The target is a bacterial sequence annotated as phosphoribosylglycinamide formyltransferase, possibly a single domain of that protein. The binding site is largely helical, with adjoining loops, and the binder is an antibody Fv comprising heavy-chain (HC) and light-chain (LC) variable domains.

Target sequence: MILSMRIITELKEILYAKGLTLKFVAQELEKRLNKPYTLANLSNKLRNETITYREMKLIAEIIGSNLELK

Starting design: VH: EVQLVQSGAEVKKPGASVKVSCKASGYTFTNYVIHWVRQAPGQGLEWIGGINPNDGETKYRQKFQGRVTMTADTSTSTVYMELSSLRSEDTAVYYCARYPPKEIGRRYRVVDDVWGQGTLVTVSS VL: DVQVTQSPSSLSASVGDRVTITCRSSQSSRSLSGINYLSWYLHKPGKAPQLLIYEASNRASGVPDRFSGSGSGTDFTLTISSLQPEDFATYYCMQNLNTPLTFGQGTKVEIK

Predicted complex (target, then binder):
């Protein structure tokens, strides 16, 4: 059995300890990307691992963490 | 102004349950986790758990698992914490809190933490 | 779970004294990006806890500059450079890198 930490699970744990929600992150992404960006969009991209490097860098800036992409 | 306002003091007998409310105002309720912390007489602060009000996801400290339930009502911006099978050692002041987000560079706003006023729950025969 | 241990458990000091409180966590409170998720709170009877320091060293809004935080990883320090009469309180450190969020046992500071 391979126990792996999916990106969405890791991010949610970090956010929870900081008192933030994925909805907060989606709203911040919408502002910084200047285009519609919903919680569903973010969740789906994280779950499907189709989120872009630019998006992950912005998420890292929003939460003040250097997320390792792998 | 950002506020968390809690329900009033409760007196309960051992074995009963208590449900404490925490009404949020002045900010986007679903953007932040609400945490619950208690302090028993002569004791330190103890984290009980927290709830993500956007999706209802909860995390509880293991010692409370099975006795605590947290819920959120987005239509009223209110979080509830229910503690069952009360014992005398559950006598405490219970606080709800929203912890501050990180400082993100020099161009973002730091959101300060906010605490409710506290709810005294007394468990006695 | 991360254990967080404070010392001393209590102390007495005079107005104007420099006071130092230490906090040790059983696991590093430092994120991969180098941010230390350790906070300091002041708590007086009958009042809600008040945030003093977040992320190990940043003062919260409205907190006097006599309060400072330092440290990294597992070892952290709260310093009150010149103790004032209003600083009588119990002080708690808290780690918020991982759930469960955990508080130190508290340090009661008494003014002589």
């Amino acid at each position: 059995m391979i126990l792996s930490m999916r990106i969405i699970t890791e991010l949610k744990e970090i956010l929870y300890a900081k008192g933030l929600t994925l909805k907060f992150v989606a709203q911040e992404l919408e502002k910084r990307l200047n285009k519609p960006y919903t919680l569903a969009n973010l969740s789906n991209k994280l779950r499907n691992e189709t989120i872009t490097y630019r998006e992950m860098k912005l998420i890292a800036e929003i939460i003040g963490s250097n997320l390792e992409l792998k | 102004e950002v506020q968390l306002v809690q329900s009033g003091a409760e007196v309960k007998k051992p074995g009963a349950s208590v449900k404490v409310s925490c009404k949020a105002s002045g900010y986007t309720f679903t953007n932040y986790v609400i945490h619950w912390v208690r302090q028993a007489p002569g004791q330190g602060l103890e984290w009980i758990g927290g709830i993500n009000p956007n999706d209802g996801e909860t995390k509880y400290r293991q010692k409370f698992q099975g006795r605590v339930t947290m819920t959120a009502d987005t239509s009223t911006s209110t979080v509830y914490m229910e503690l069952s099978s009360l014992r005398s050692e559950d006598t405490a002041v219970y606080y709800c809190a929203r912890y501050p987000p990180k400082e993100i560079g020099r161009r973002y706003r730091v959101v300060d933490d906010v605490w409710g006023q506290g709810t005294l729950v007394t468990v006695s025969s | 779970d991360v254990q967080v241990t404070q010392s001393p458990s209590s102390l007495s000091a005079s107005v104007g004294d420099r006071v130092t409180i230490t906090c040790r966590s059983s696991q590093s409170s430092r994120s991969l990006s180098g941010i230390n998720y350790l906070s300091w709170y002041l708590h007086k009877p009958g009042k809600a806890p008040q945030l003093l320091i977040y992320e190990a060293s940043n003062r919260a809004s409205g907190v006097p500059d006599r309060f400072s935080g330092s440290g990294s990883g597992t070892d952290f320090t709260l310093t009150i450079s010149s103790l004032q009469p209003e600083d009588f309180a119990t002080y708690y450190c808290m780690q918020n890198l991982n759930t469960p969020l955990t508080f130190g046992q508290g340090t009661k500071v008494e003014i002589k």

Residues are numbered sequentially along each chain, without an antibody numbering scheme. All structures and effects on binding described here are computational predictions, not laboratory measurements.

In the starting design, HC residues 30–33 lie along the target loop from Gly19 to Thr21, held by backbone hydrogen bonds and side-chain packing. Several HC residues surround target Tyr16, while the LC meets target Ala17, Lys18 and the stretch from Gly64 to Asn66. Each design is compared with the baseline, the best design up to that point.

## Design 1: HC H35F

With HC H35F in place, the binder is predicted to outperform the baseline. HC His35 packs against target Tyr16, and phenylalanine keeps that contact while also reaching Gly19. A larger, nonpolar ring plausibly fills this space better than the polar imidazole. The mutation is carried forward.

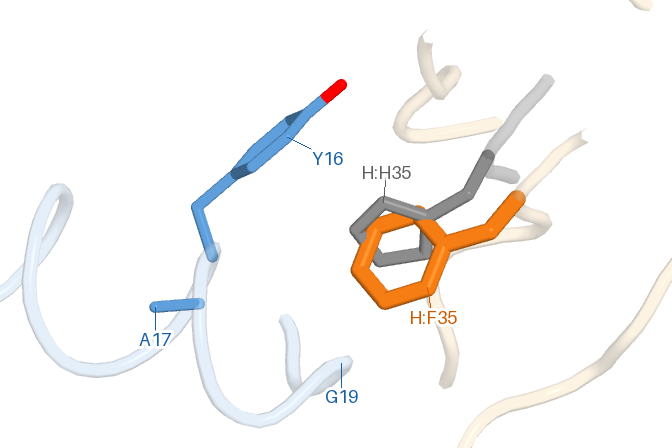
HC H35F beside target Tyr16, Ala17 and Gly19, with the old side chain in gray, the new one in orange and target residues in blue. The close-ups each come from a single predicted structure, whose polar contacts are dashed; only those that persist from model to model count as bonds in the text.

## Design 2: HC N54R

Predicted affinity after HC N54R stands far below that of the baseline. HC Asn54 rests against target Lys23, whereas the arginine variant cannot be placed reliably on the target. A long, positive side chain beside a lysine could cause crowding or repulsion, although neither can be confirmed. Asn54 stays.

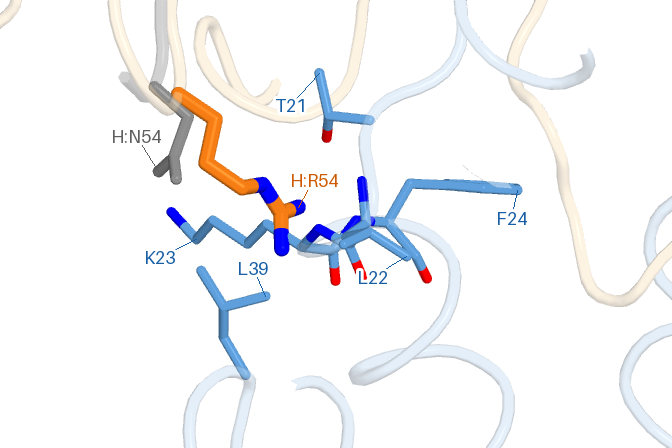
HC N54R, laid onto the earlier pose, near target Thr21, Lys23 and Phe24.

## Design 3: HC V33G

It would seem that HC V33G leaves modelled affinity much lower. HC Val33 packs against target Tyr16 and Gly19 and shares a backbone hydrogen bond with Gly19; with glycine, the binding mode is uncertain. Glycine could in principle make the same bond, so lost packing and added flexibility are the likelier causes. Val33 is retained.

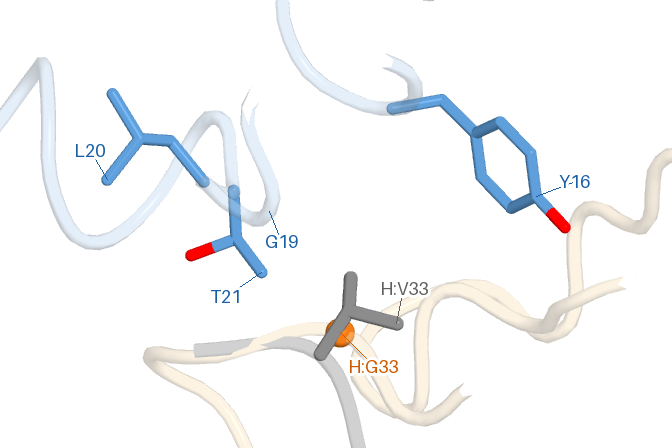
HC V33G with target Tyr16, Gly19, Leu20 and Thr21.

## Design 4: HC T30Y/K102E

HC T30Y/K102E is predicted to be a large setback. HC Thr30 hydrogen-bonds to target Thr21 and Lys23, while HC Lys102 has no stable contact. The variant yields no dependable structure of the complex. A bulky ring at the closely engaged position 30 is a reasonable suspect, but its effect cannot be separated from the charge reversal. Neither mutation is kept.

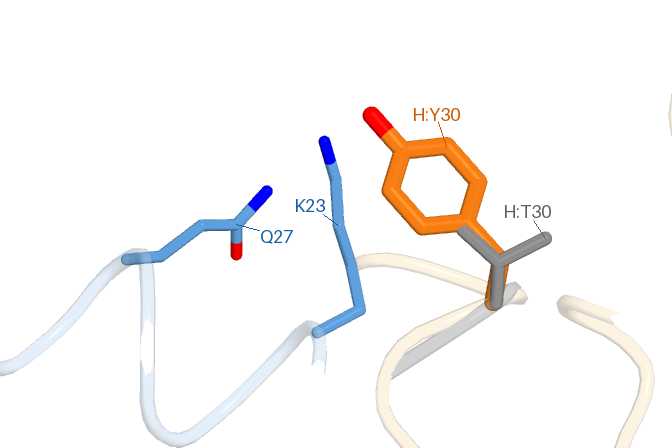
HC T30Y near target Lys23 and Gln27.

## Design 5: LC N96W

Against the baseline, the LC N96W variant loses on predicted affinity. LC Asn96 hydrogen-bonds to the backbone of target Ala17. Tryptophan replaces that bond with packing against Ala17 and Lys18, and the backbone bond from HC Ile51 to target Tyr16 also disappears. The added surface apparently fails to repay the lost polar contacts, and Asn96 stays.

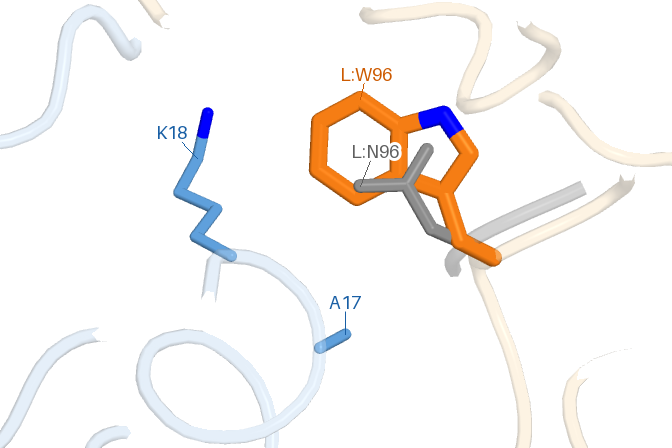
LC N96W beside target Ala17 and Lys18.

## Design 6: HC P101V/E103W/I104N and LC N98W

On this prediction, HC P101V/E103W/I104N with LC N98W would make binding much weaker. HC Val101 contacts target Leu20 as proline does. HC Trp103 removes a like-charge pairing with target Glu28 but finds no lasting partner, HC position 104 is unengaged before and after, and LC Trp98 loses a faint contact with target Ala17.

Elsewhere, HC Trp47 and Tyr99 gain packing against target Tyr16 and Lys18, respectively. These contacts do not explain so large a loss. All four mutations are dropped.

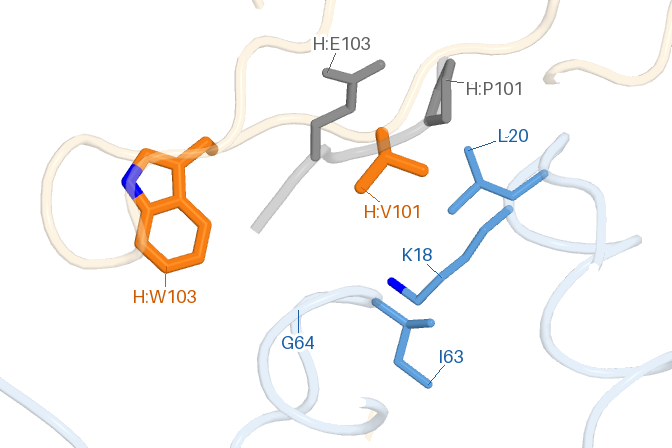
HC P101V/E103W near target Lys18, Leu20, Ile63 and Gly64, with the old binder laid onto the new pose.

## Design 7: LC Y54N

With LC Y54N in place, the binder is expected to match the baseline. Neither residue at this framework position makes a persistent target contact, which probably accounts for the tolerance. The mutation is not kept.

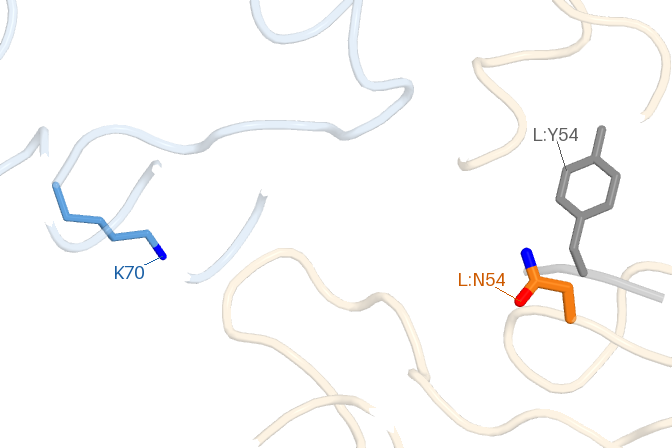
LC Y54N with target Lys70.

## Design 8: LC N58Q

Computed affinity after LC N58Q stands about level with that of the baseline. Neither amide engages the target steadily. LC Leu32 gains packing against target Glu68 without evident benefit, and the baseline is unchanged.

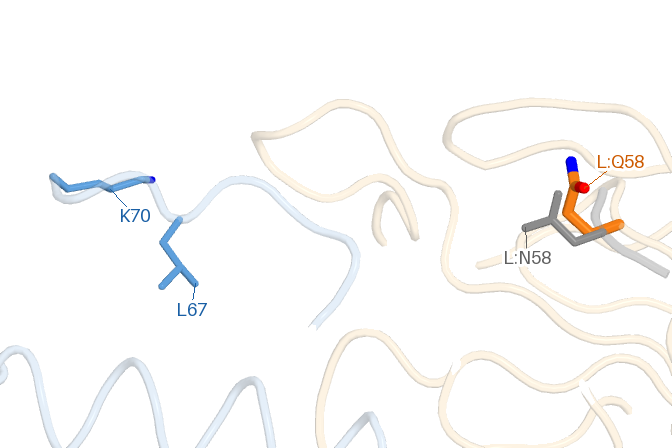
LC N58Q with target Leu67 and Lys70.

## Design 9: HC F35H/N54D

It would seem that HC F35H/N54D leaves predicted affinity far lower. In the baseline, HC Phe35 contacts target Tyr16 and Gly19, and HC Asn54 contacts target Lys23. The variant has no reliable placement and is set aside.

The reversion undoes an earlier gain, so the share due to aspartate is unclear. Still, an acid near Lys23 does not rescue the design, and both variants with a charge at position 54 fare poorly, suggesting that the neutral amide suits it.

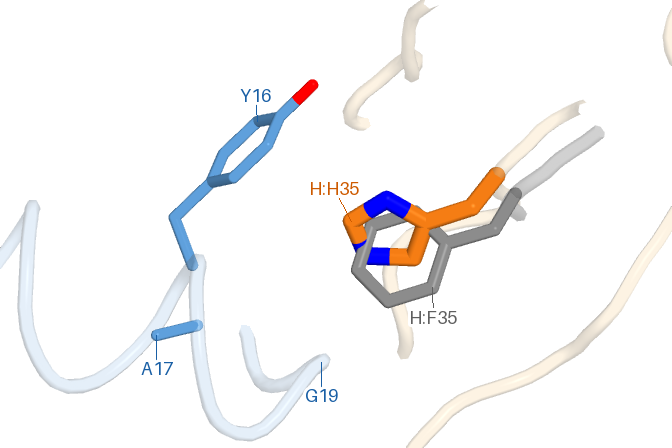
HC F35H beside target Tyr16, Ala17 and Gly19.

## Design 10: LC L97Y

LC L97Y is likely a wash for predicted binding. LC Leu97 only grazes target Ala17, and tyrosine brushes Ala17 and Lys18 just as lightly. The position seems too peripheral for the larger ring to matter, and Leu97 stays.

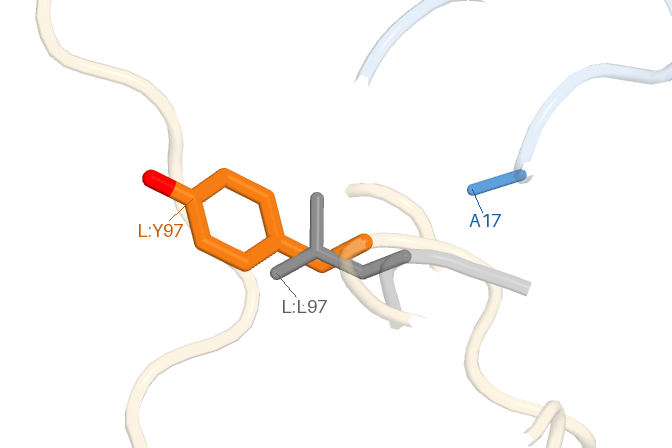
LC L97Y near target Ala17.

## Design 11: LC L32I/G34V

Against the baseline, the LC L32I/G34V variant wins on predicted affinity. Neither original residue has a stable contact. LC Ile32 now lightly touches target Asn66 and Glu68, while LC Val34 remains unengaged. The binder also shifts on the target, and HC Glu57 gains a backbone hydrogen bond to target Tyr16.

Two β-branched residues may restrict the shape of this LC loop and so act indirectly, though neither can be credited alone. Both enter the baseline.

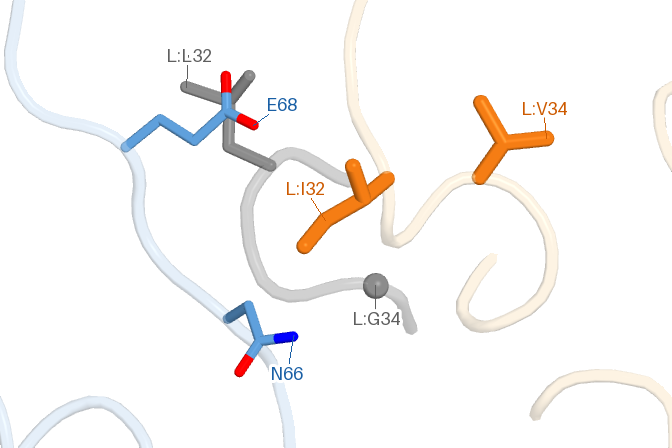
LC L32I/G34V near target Asn66 and Glu68, with the old binder laid onto the new pose.

## Design 12: HC Y99L

On this prediction, HC Y99L would make binding stronger. HC Tyr99 packs against target Lys18, whereas leucine only skims Lys18 and Gly19. Reduced contact does not itself explain the gain; the smaller side chain may let neighboring loops settle closer. The mutation is carried forward.

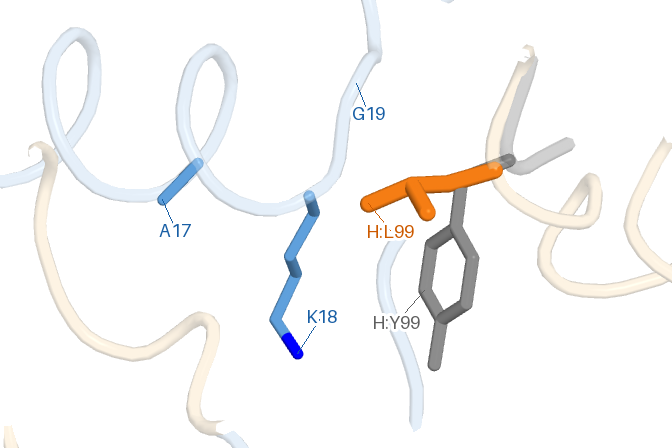
HC Y99L beside target Ala17, Lys18 and Gly19.

## Design 13: HC P101H and LC I32L/V34A/Y37S

With HC P101H and LC I32L/V34A/Y37S in place, the binder is predicted to outperform the baseline. HC Pro101 has no steady contact in this baseline, but histidine packs against target Leu20 and Phe24. LC Ser37 exchanges the tyrosine's marginal contact with target Asn66 for a hydrogen bond to Lys18.

By now LC Ile32 lies on a hydrophobic patch of target Ile7, Leu11, Ile14, Leu67 and Leu69. Leucine keeps most of this packing and the backbone hydrogen bond to target Glu10. LC Ala34 makes only glancing contacts where valine packs against target Ile14 and Leu67.

Elsewhere, HC Leu99 closes onto target Lys18 and HC Glu103 onto target Phe24 and Glu28, while LC Arg30 leaves target Ile14. The histidine packing and serine hydrogen bond are plausible contributors, but no mutation is tested alone. All four are kept.

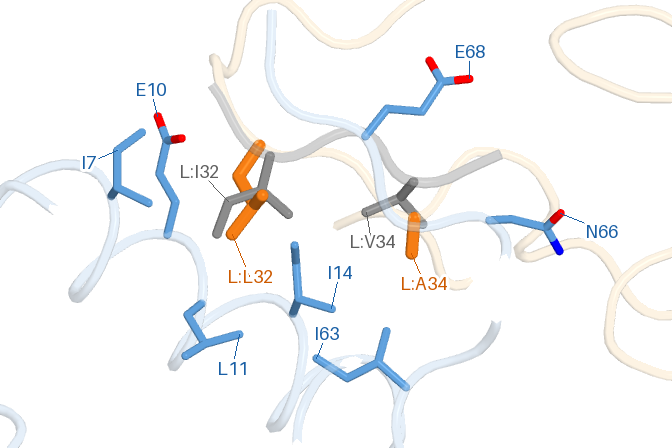
LC I32L/V34A among target Ile7, Glu10, Leu11, Ile14 and Asn66.

## Design 14: HC Y32R and LC N36D

Modelled affinity after HC Y32R with LC N36D stands roughly level with that of the baseline. HC Tyr32 packs against target Leu20 and Phe24; arginine keeps Leu20 and trades Phe24 for a hydrogen bond to the Gly19 backbone. LC Asp36 retains the asparagine's hydrogen bond to target Asn66 but not its packing.

HC residues 101–103 gain polar contacts, including a salt bridge from Glu103 to target Arg32, while HC Glu103 and Ile104 lose contacts with target Phe24, Glu28 and Leu58. Gains and losses appear to cancel, and neither mutation is kept.

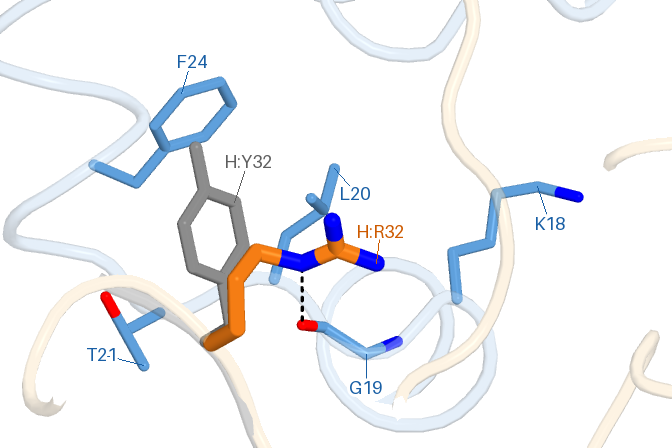
HC Y32R beside target Gly19, Leu20 and Phe24.

## Design 15: HC R106V

It would seem that HC R106V leaves predicted affinity about where it is. HC Arg106 lies against target Lys31, which valine scarcely reaches. Packing between two positive residues may be worth little overall. Arg106 stays.

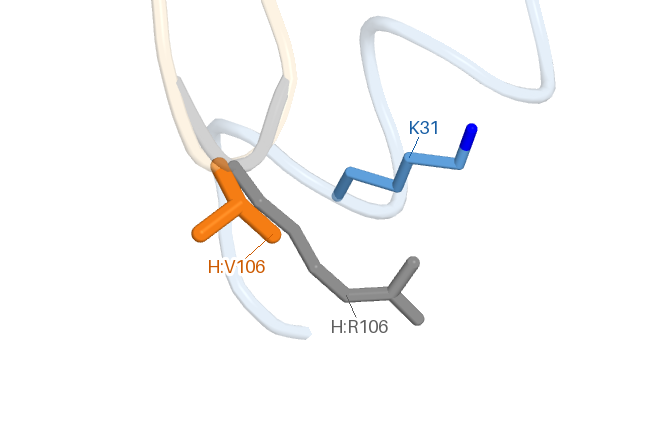
HC R106V near target Lys31.

## The final design and what the target favors

Design 13 is the best overall and is predicted to bind far better than the start, with a confidently modelled interface. Its net mutations are HC H35F/Y99L/P101H and LC G34A/Y37S.

Final design: VH: EVQLVQSGAEVKKPGASVKVSCKASGYTFTNYVIFWVRQAPGQGLEWIGGINPNDGETKYRQKFQGRVTMTADTSTSTVYMELSSLRSEDTAVYYCARLPHKEIGRRYRVVDDVWGQGTLVTVSS VL: DVQVTQSPSSLSASVGDRVTITCRSSQSSRSLSAINSLSWYLHKPGKAPQLLIYEASNRASGVPDRFSGSGSGTDFTLTISSLQPEDFATYYCMQNLNTPLTFGQGTKVEIK

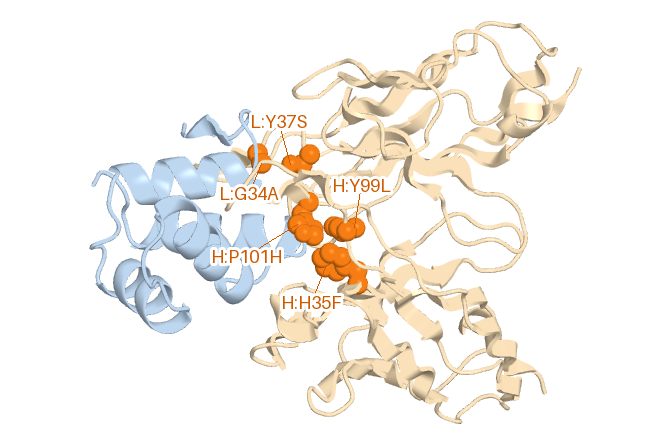
The final complex, with the target in pale blue, the binder in pale orange and side chains that differ from the start as orange spheres.

The predictions favor a close fit around the target segment from Tyr16 to Thr21. Nonpolar HC Val33 and Phe35 suit target Tyr16 and Gly19, while HC Thr30 and Asn31 supply hydrogen bonds to target Thr21. Near target Ala17 and Lys18, moderate size is preferred: leucine over tyrosine at HC 99, and a hydrogen-bonding asparagine over tryptophan at LC 96.

The best design also holds target Lys18 with polar LC Ser37 and acidic LC Glu55, covers target Leu20 and Phe24 with the rings of HC Tyr32 and His101, and sets aliphatic LC Leu32 on the hydrophobic patch. These features are supported as a combination rather than singly.

The predictions argue against glycine at HC 33, arginine at HC 54 and bulk at LC 96, and less certainly against aspartate at HC 54 or a large ring at HC 30. The substitutions tried at the peripheral positions LC 54, 58 and 97 and HC 106 make little difference.